# Substitutions in a helical minibinder against a Methylobacterium sensor protein

A methionine on a β-strand, surrounded by isoleucine and phenylalanine side chains, marks a hydrophobic site on the target, a putative PAS/PAC sensor protein from Methylobacterium. The binder is an 88-residue miniprotein with four helices. Nothing here has been assayed: all structures and effects on binding are computed predictions.

Target sequence: METGGTATSHVPDELKAESHRGDPFAAAVRATRMPMIITDPAQHDNPIVFVNDAFLKLTGYTRMEVVGRNCRFLQGPDTEAAAVDRLRAAIRREEDIRVDLLNYRKDGSTFQNALYVGPVRDEAGRVVYFFASQLDVSEHYALTAEIERLKAALAEAEAKLAAR

Starting binder: SDDMEKDNKLFAKILKIAAGGTAKTPEDRKIYEKFVKKLDEYLKKLNLEEQSELLQTLYIEFMVKGVNIKELKKISDEVFEPIIKRNQ

The two are predicted to dock like this:
């Protein structure tokens, strides 16, 4: 019911948190720092036709290196294939999707991309563009991983004590 | 520069298409038409970087946060009037 077909009423939690930080209009203006791209499915292979400066800063690419290419160039060997398949299927079905993908910057470093992709529809309901926004959630993943390491170490220590 | 101006024109076109696609009733259509005229007025008064900021902010509110066209016009008036006055 809230799946895929809801007109972006389910903004990712990170974006909602930004809108709740005091002045909502100041938060909205600062959202121009959100990485975003637009693609054109009417052209061969759905290439990027627009990027903002935040995207270029996040990924380390120049505008000239990005425009005209399909976004898959950001993926790499450690990007989870199942997540890529879900993204591809949603685009083919012309549905919204929210998915975390491991992406690669130009310098080869990685980031966890909390990606939103959705269709842009004209008055007749036809998809004329796709838009995407990106949020680097690498710090969240790193903190979660550290918490899990600490939990495992605690569980091991507790088990050793109980085995006395 | 020329790249930013071209990008702003493309993005403005895309935003107008997206907003028009949600204007299903005659009342929504009237609001949409007023929004487009107001947006064009703001764009004429802004430099290229301010145009880019306006367009991206409105797009995020509309497409990512899902505000309706009536709310989008209200947000535009309340968020971007200070920017316009700052440049006068």

At the outset, binder Phe11 and Tyr59, on helices 1 and 3, rest against target Met36 and Ile38. Binder Asp7 and Arg29 form salt bridges with target Arg63 and Glu123, respectively. Each mutant is built from and compared with the current lead, initially the starting binder.

## 1. Lysine 65 to alanine

Binder Lys65, in helix 3, has no lasting contact with the target. Shortening it to alanine leaves computed binding about level, and the substitution is dropped. The mutant's placement is too uncertain to interpret.

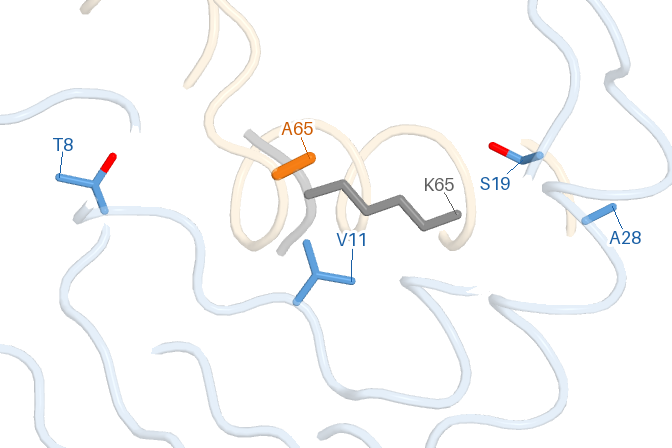
Lysine 65 to alanine, with the old side chain gray, the new one orange, and target Thr8, Val11, Ser19 and Ala28 blue. The close-ups each come from a single predicted structure, whose polar contacts are dashed; the text counts only contacts that most of the models share.

## 2. Threonine 57 to methionine

In helix 3, binder Thr57 grazes target Val29 and Thr32. Methionine brings no clear predicted change and is not kept. The binder shifts, yet the longer side chain only brushes Thr32, so it probably buries little extra surface.

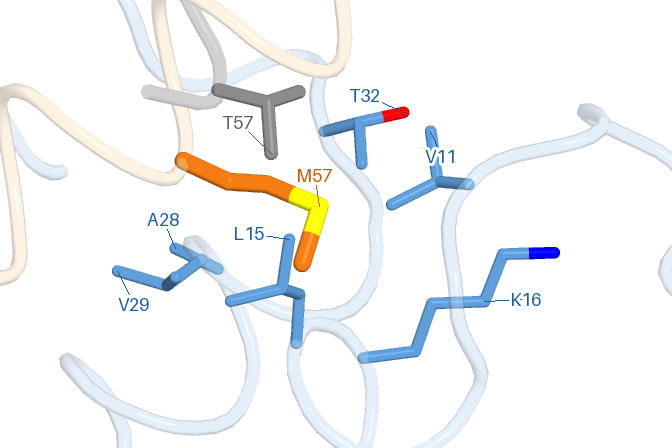
Threonine 57 to methionine, with target residues including Ala28, Val29 and Thr32.

## 3. Lysine 65 to methionine

Binder Lys65, still without a regular partner, becomes an uncharged residue of similar length. Computed binding holds steady, and lysine stays. Although the binder repositions, Met65 also fails to engage the target, suggesting that this position contributes little.

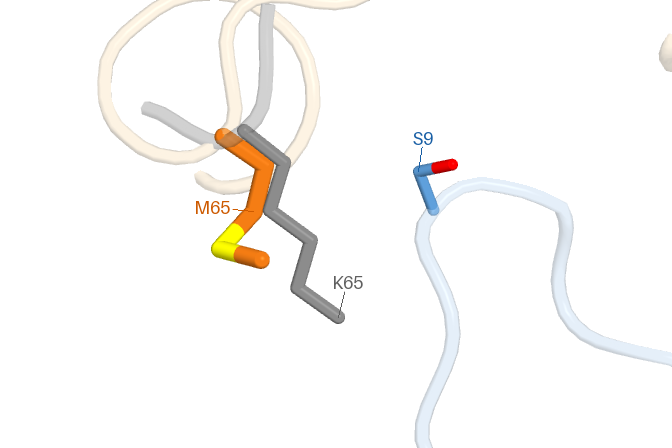
Lysine 65 to methionine, with target Ser9 and the earlier binder superimposed on the new pose.

## 4. Glutamate 78 to leucine

Binder Glu78 lies in helix 4 and makes no consistent target contact. With leucine the prediction is essentially unchanged, so the starting binder remains the current lead. The pose moves, but Leu78 finds nothing to settle against, which may explain the result.

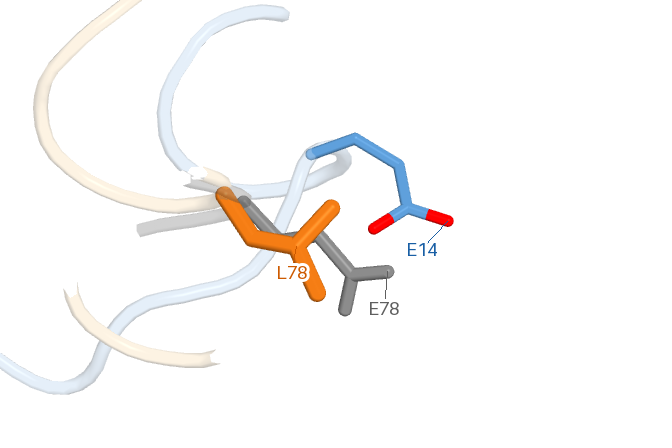
Glutamate 78 to leucine, with target Glu14 and the earlier binder overlaid on the new pose.

## 5. Glutamate 53 to glutamine

Binder Glu53, in helix 3, lies against target Thr32; glutamine keeps its shape but removes its charge. Neither a predicted gain nor a loss follows, and glutamate is retained. No reliable pose emerges to explain why.

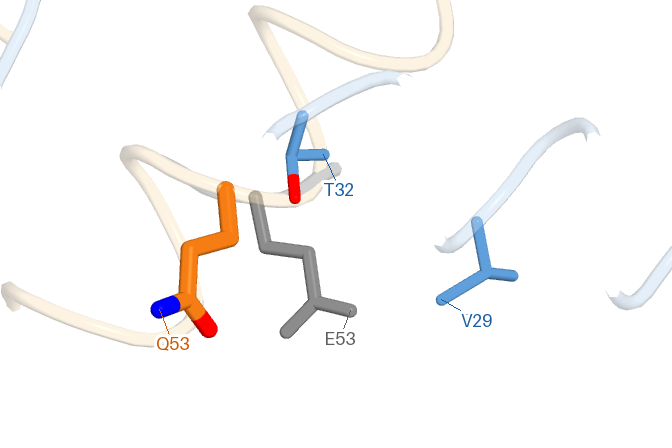
Glutamate 53 to glutamine, with target Val29 and Thr32 and the mutant overlaid on the earlier pose.

## 6. Aspartate 3 to isoleucine

Near the start of helix 1, binder Asp3 has no stable target partner. Computed binding goes up with isoleucine, and this mutant becomes the current lead. The binder shifts, and Ile3 rests against target Arg63. Arginine has a hydrocarbon stem beneath its charged tip, which plausibly suits a branched nonpolar neighbor.

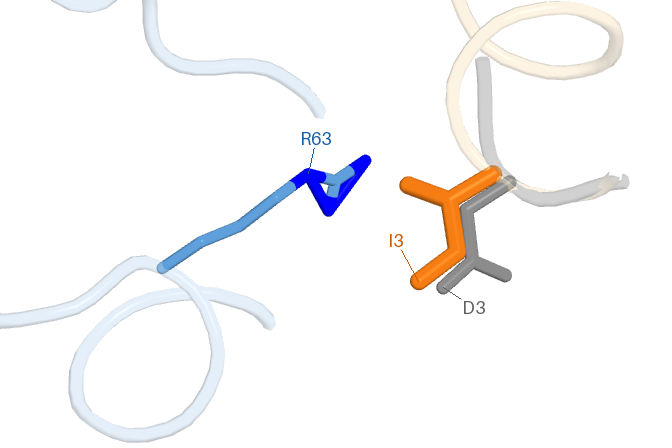
Aspartate 3 to isoleucine, with target Arg63 and the earlier binder overlaid on the new pose.

## 7. Isoleucine 60 to phenylalanine

Binder Ile60, in helix 3, contacts target Met36. Phenylalanine gives a predicted gain and is carried forward. In an adjusted pose, the ring spans target Ala31, Met34 and Met36, while binder Phe11 parts from Met36 and binder Val64 from Met34. Flexible methionines fit well around aromatic rings, and the broader coverage probably outweighs those losses.

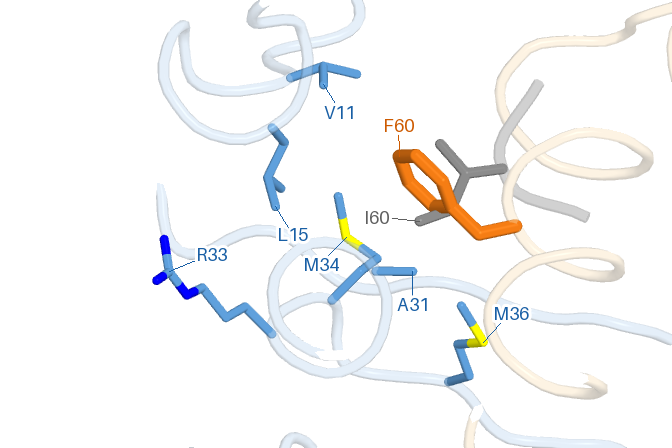
Isoleucine 60 to phenylalanine, with target residues including Ala31, Met34 and Met36.

## 8. Glycine 21 to serine

Binder Gly21, in helix 1, skims target Arg121, Asp122 and Glu123. Serine leaves computed binding much as it was and is set aside. Despite a shift in pose, it meets the same residues just as lightly, so its hydroxyl appears to add little.

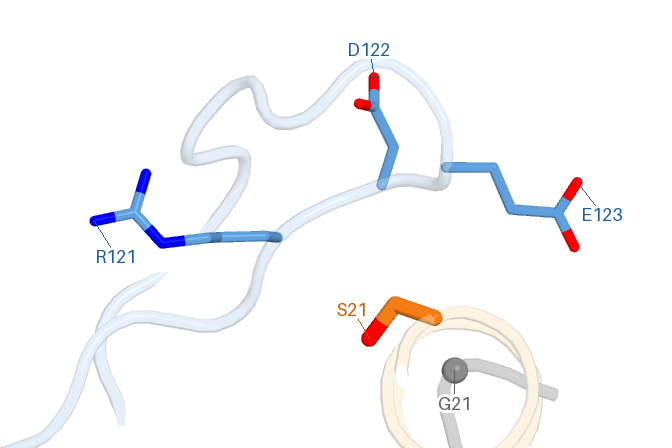
Glycine 21 to serine, with target Arg121, Asp122 and Glu123.

## 9. Glutamine 56 to phenylalanine

In the current lead, Gln56 of helix 3 leans on target Thr32 and hydrogen-bonds to target Asn52. Phenylalanine causes a large predicted loss and is rejected. The mutant cannot be placed with confidence, but the ring cannot replace the amide's hydrogen bond and may also crowd the site.

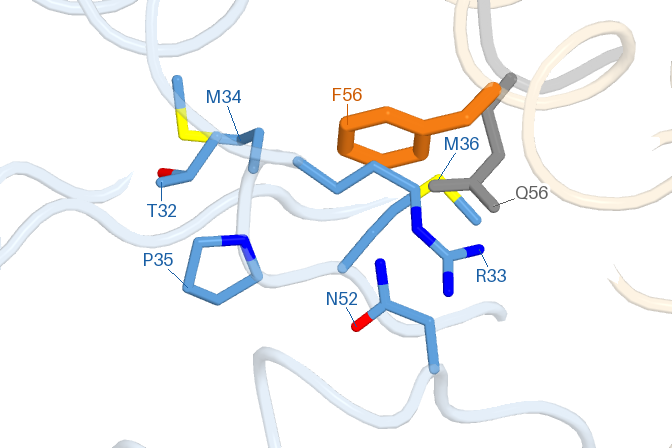
Glutamine 56 to phenylalanine, with target residues including Thr32, Met36 and Asn52.

## 10. Glutamine 56 to threonine

The same binder glutamine, partnered with target Thr32 and Asn52, becomes a shorter polar residue. Computed binding goes down, so glutamine stays. Thr56 contacts target Met36 and binder Met63 picks up target Val120, but the bond to Asn52 is gone. Together, the substitutions here suggest that the position needs both polarity and reach.

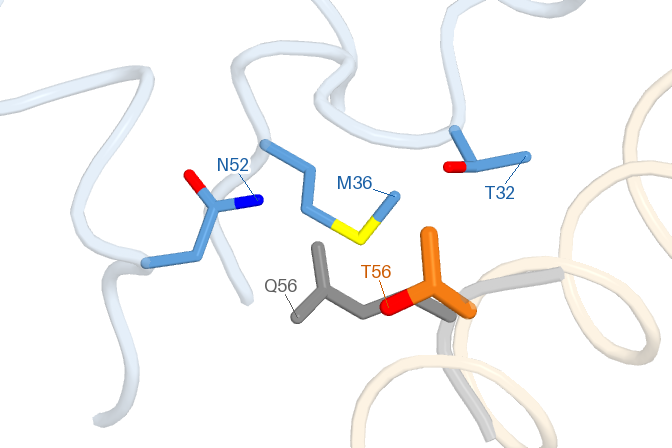
Glutamine 56 to threonine, with target Thr32, Met36 and Asn52.

## 11. Isoleucine 14 to valine and proline 82 to glutamate

Binder Ile14, in helix 1, sits against target Ile38, Val120 and Tyr129, whereas Pro82, in helix 4, has no persistent target contact. The pair yields a predicted gain, and both substitutions enter the current lead.

Val14 keeps the same partners, Glu82 gains none, and binder Gln56 nestles against target Asn52 as the pose changes. The smaller valine may allow closer seating, or removing proline may steady helix 4. Neither substitution is tested alone, so the credit cannot be assigned.

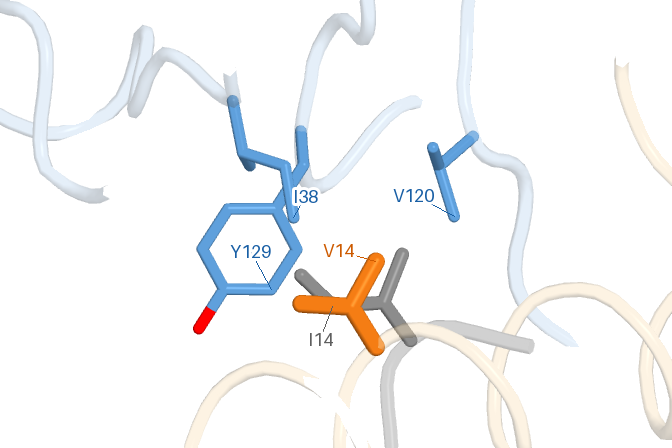
Isoleucine 14 to valine, with target Ile38, Val120 and Tyr129.

## 12. Aspartate 7 to tyrosine and lysine 85 to leucine

Binder Asp7, in helix 1, touches target Phe50 and pairs with the positive charge of Arg63; binder Lys85, in helix 4, has no regular target partner. Computed binding goes down sharply, and both substitutions are discarded. The resulting pose is unreliable. Removal of the salt bridge is a likely cause, although a contribution from Leu85 cannot be excluded.

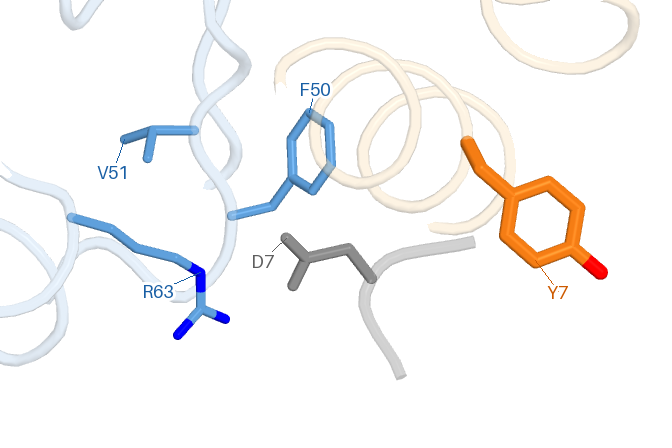
Aspartate 7 to tyrosine, with target Phe50, Val51 and Arg63 and the mutant overlaid on the earlier pose.

## 13. Arginine 29 to tyrosine and lysine 85 to histidine

From helix 2, binder Arg29 forms a salt bridge with target Glu123, while binder Lys85 remains unengaged. The result is a predicted loss, and the current lead stands. In the altered pose Tyr29 only grazes Glu123, His85 finds no steady partner, and binder Gln56 loses its packing against target Asn52. The missing charge pair probably matters most, though its effect is not isolated.

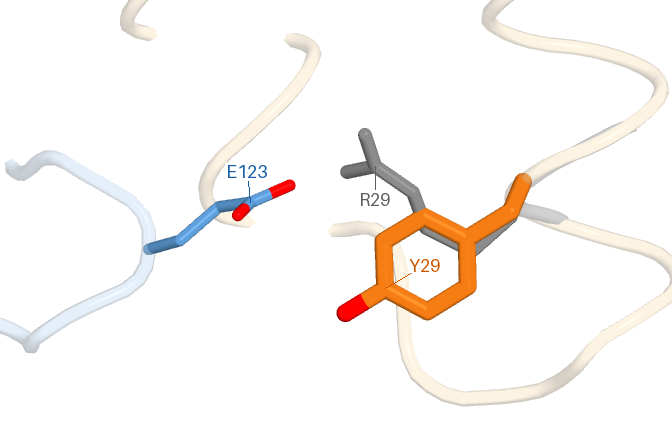
Arginine 29 to tyrosine, with target Glu123 and the earlier binder overlaid on the new pose.

## 14. Phenylalanine 11 to leucine

In the current lead, Phe11 of helix 1 contacts target Met36, Ile38 and Phe50. Leucine produces a large predicted gain and is adopted.

Leu11 retains only Phe50, and binder Gln56 gives up its packing against target Asn52, but new contacts appear elsewhere. Binder Lys13 hydrogen-bonds to target Tyr129, binder Tyr59 hydrogen-bonds to the backbone of target Ile37, and binder Val64 meets target Tyr116. The bulky ring may have kept these residues from fitting against the target's strands.

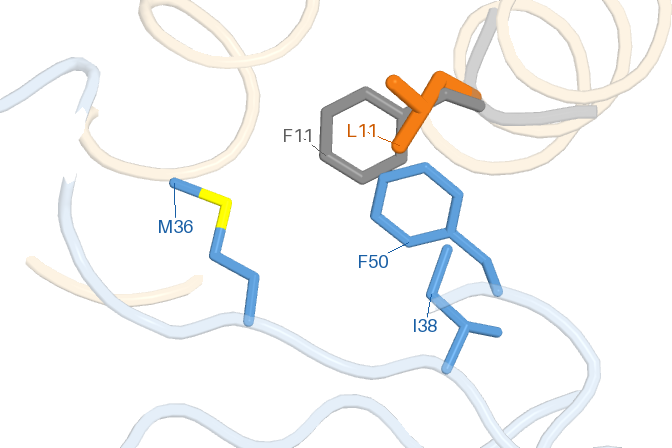
Phenylalanine 11 to leucine, with target Met36, Ile38 and Phe50.

## 15. Glycine 21 to serine

Binder Gly21 still lightly touches target Arg121, Asp122 and Glu123, now in a design carrying Leu11, Val14 and Glu82. Serine again makes no appreciable difference to computed binding and is not kept. Its contacts remain glancing, consistent with a position at the rim of the interface.

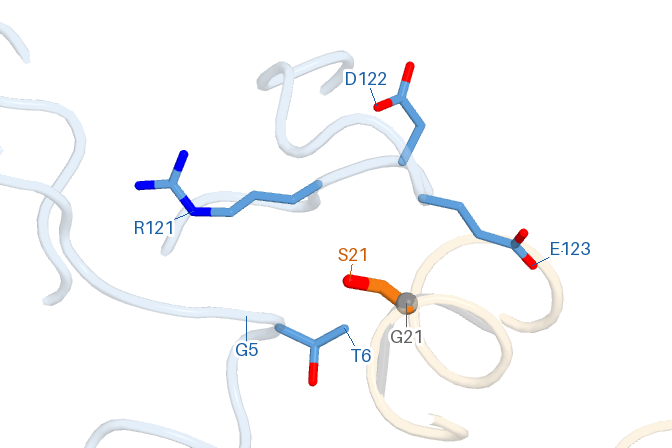
Glycine 21 to serine, with target residues including Arg121, Asp122 and Glu123 and the earlier binder overlaid on the new pose.

## The best design

Mutant 14 ranks best, with a large predicted gain over the start and a confidently modelled interface. It carries aspartate 3 to isoleucine, phenylalanine 11 to leucine, isoleucine 14 to valine, isoleucine 60 to phenylalanine and proline 82 to glutamate.

Final binder: SDIMEKDNKLLAKVLKIAAGGTAKTPEDRKIYEKFVKKLDEYLKKLNLEEQSELLQTLYFEFMVKGVNIKELKKISDEVFEEIIKRNQ

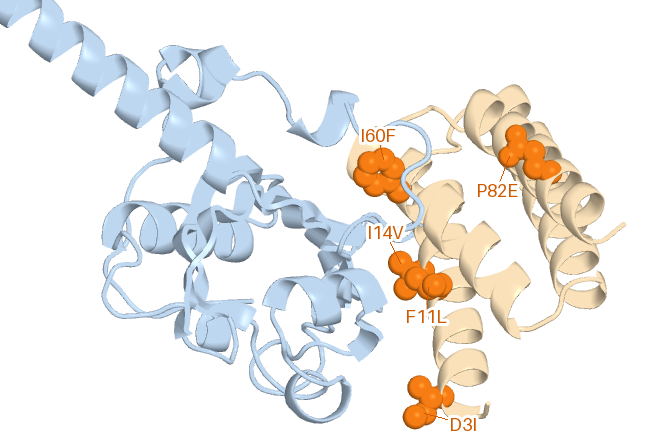
The whole final complex, with the target pale blue, the binder pale orange and side chains that differ from the start as orange spheres.

## What this target wants from a binder

The predictions favor moderately sized aliphatic side chains along binder helix 1: Ile3 against target Arg63, Leu11 against Phe50, and Val14 against Ile38, Val120 and Tyr129, although valine is supported only together with binder Glu82. On helix 3 they favor an aromatic ring at position 60, beside target Met34. Binder Leu10, Ile17, Tyr59, Met63 and Val64 complete the modelled packing but are never varied.

Around this core, the predictions favor keeping binder Gln56 for its hydrogen bond to target Asn52, and avoiding a bulky nonpolar or shorter residue there. Less directly, they support an acid at binder position 7 facing target Arg63 and a base at position 29 facing Glu123. Phenylalanine is disfavored at binder position 11 although favored at 60, so bulk has to match the local space. The substitutions tried at binder positions 21, 53, 57, 65 and 78 offer no clear predicted benefit.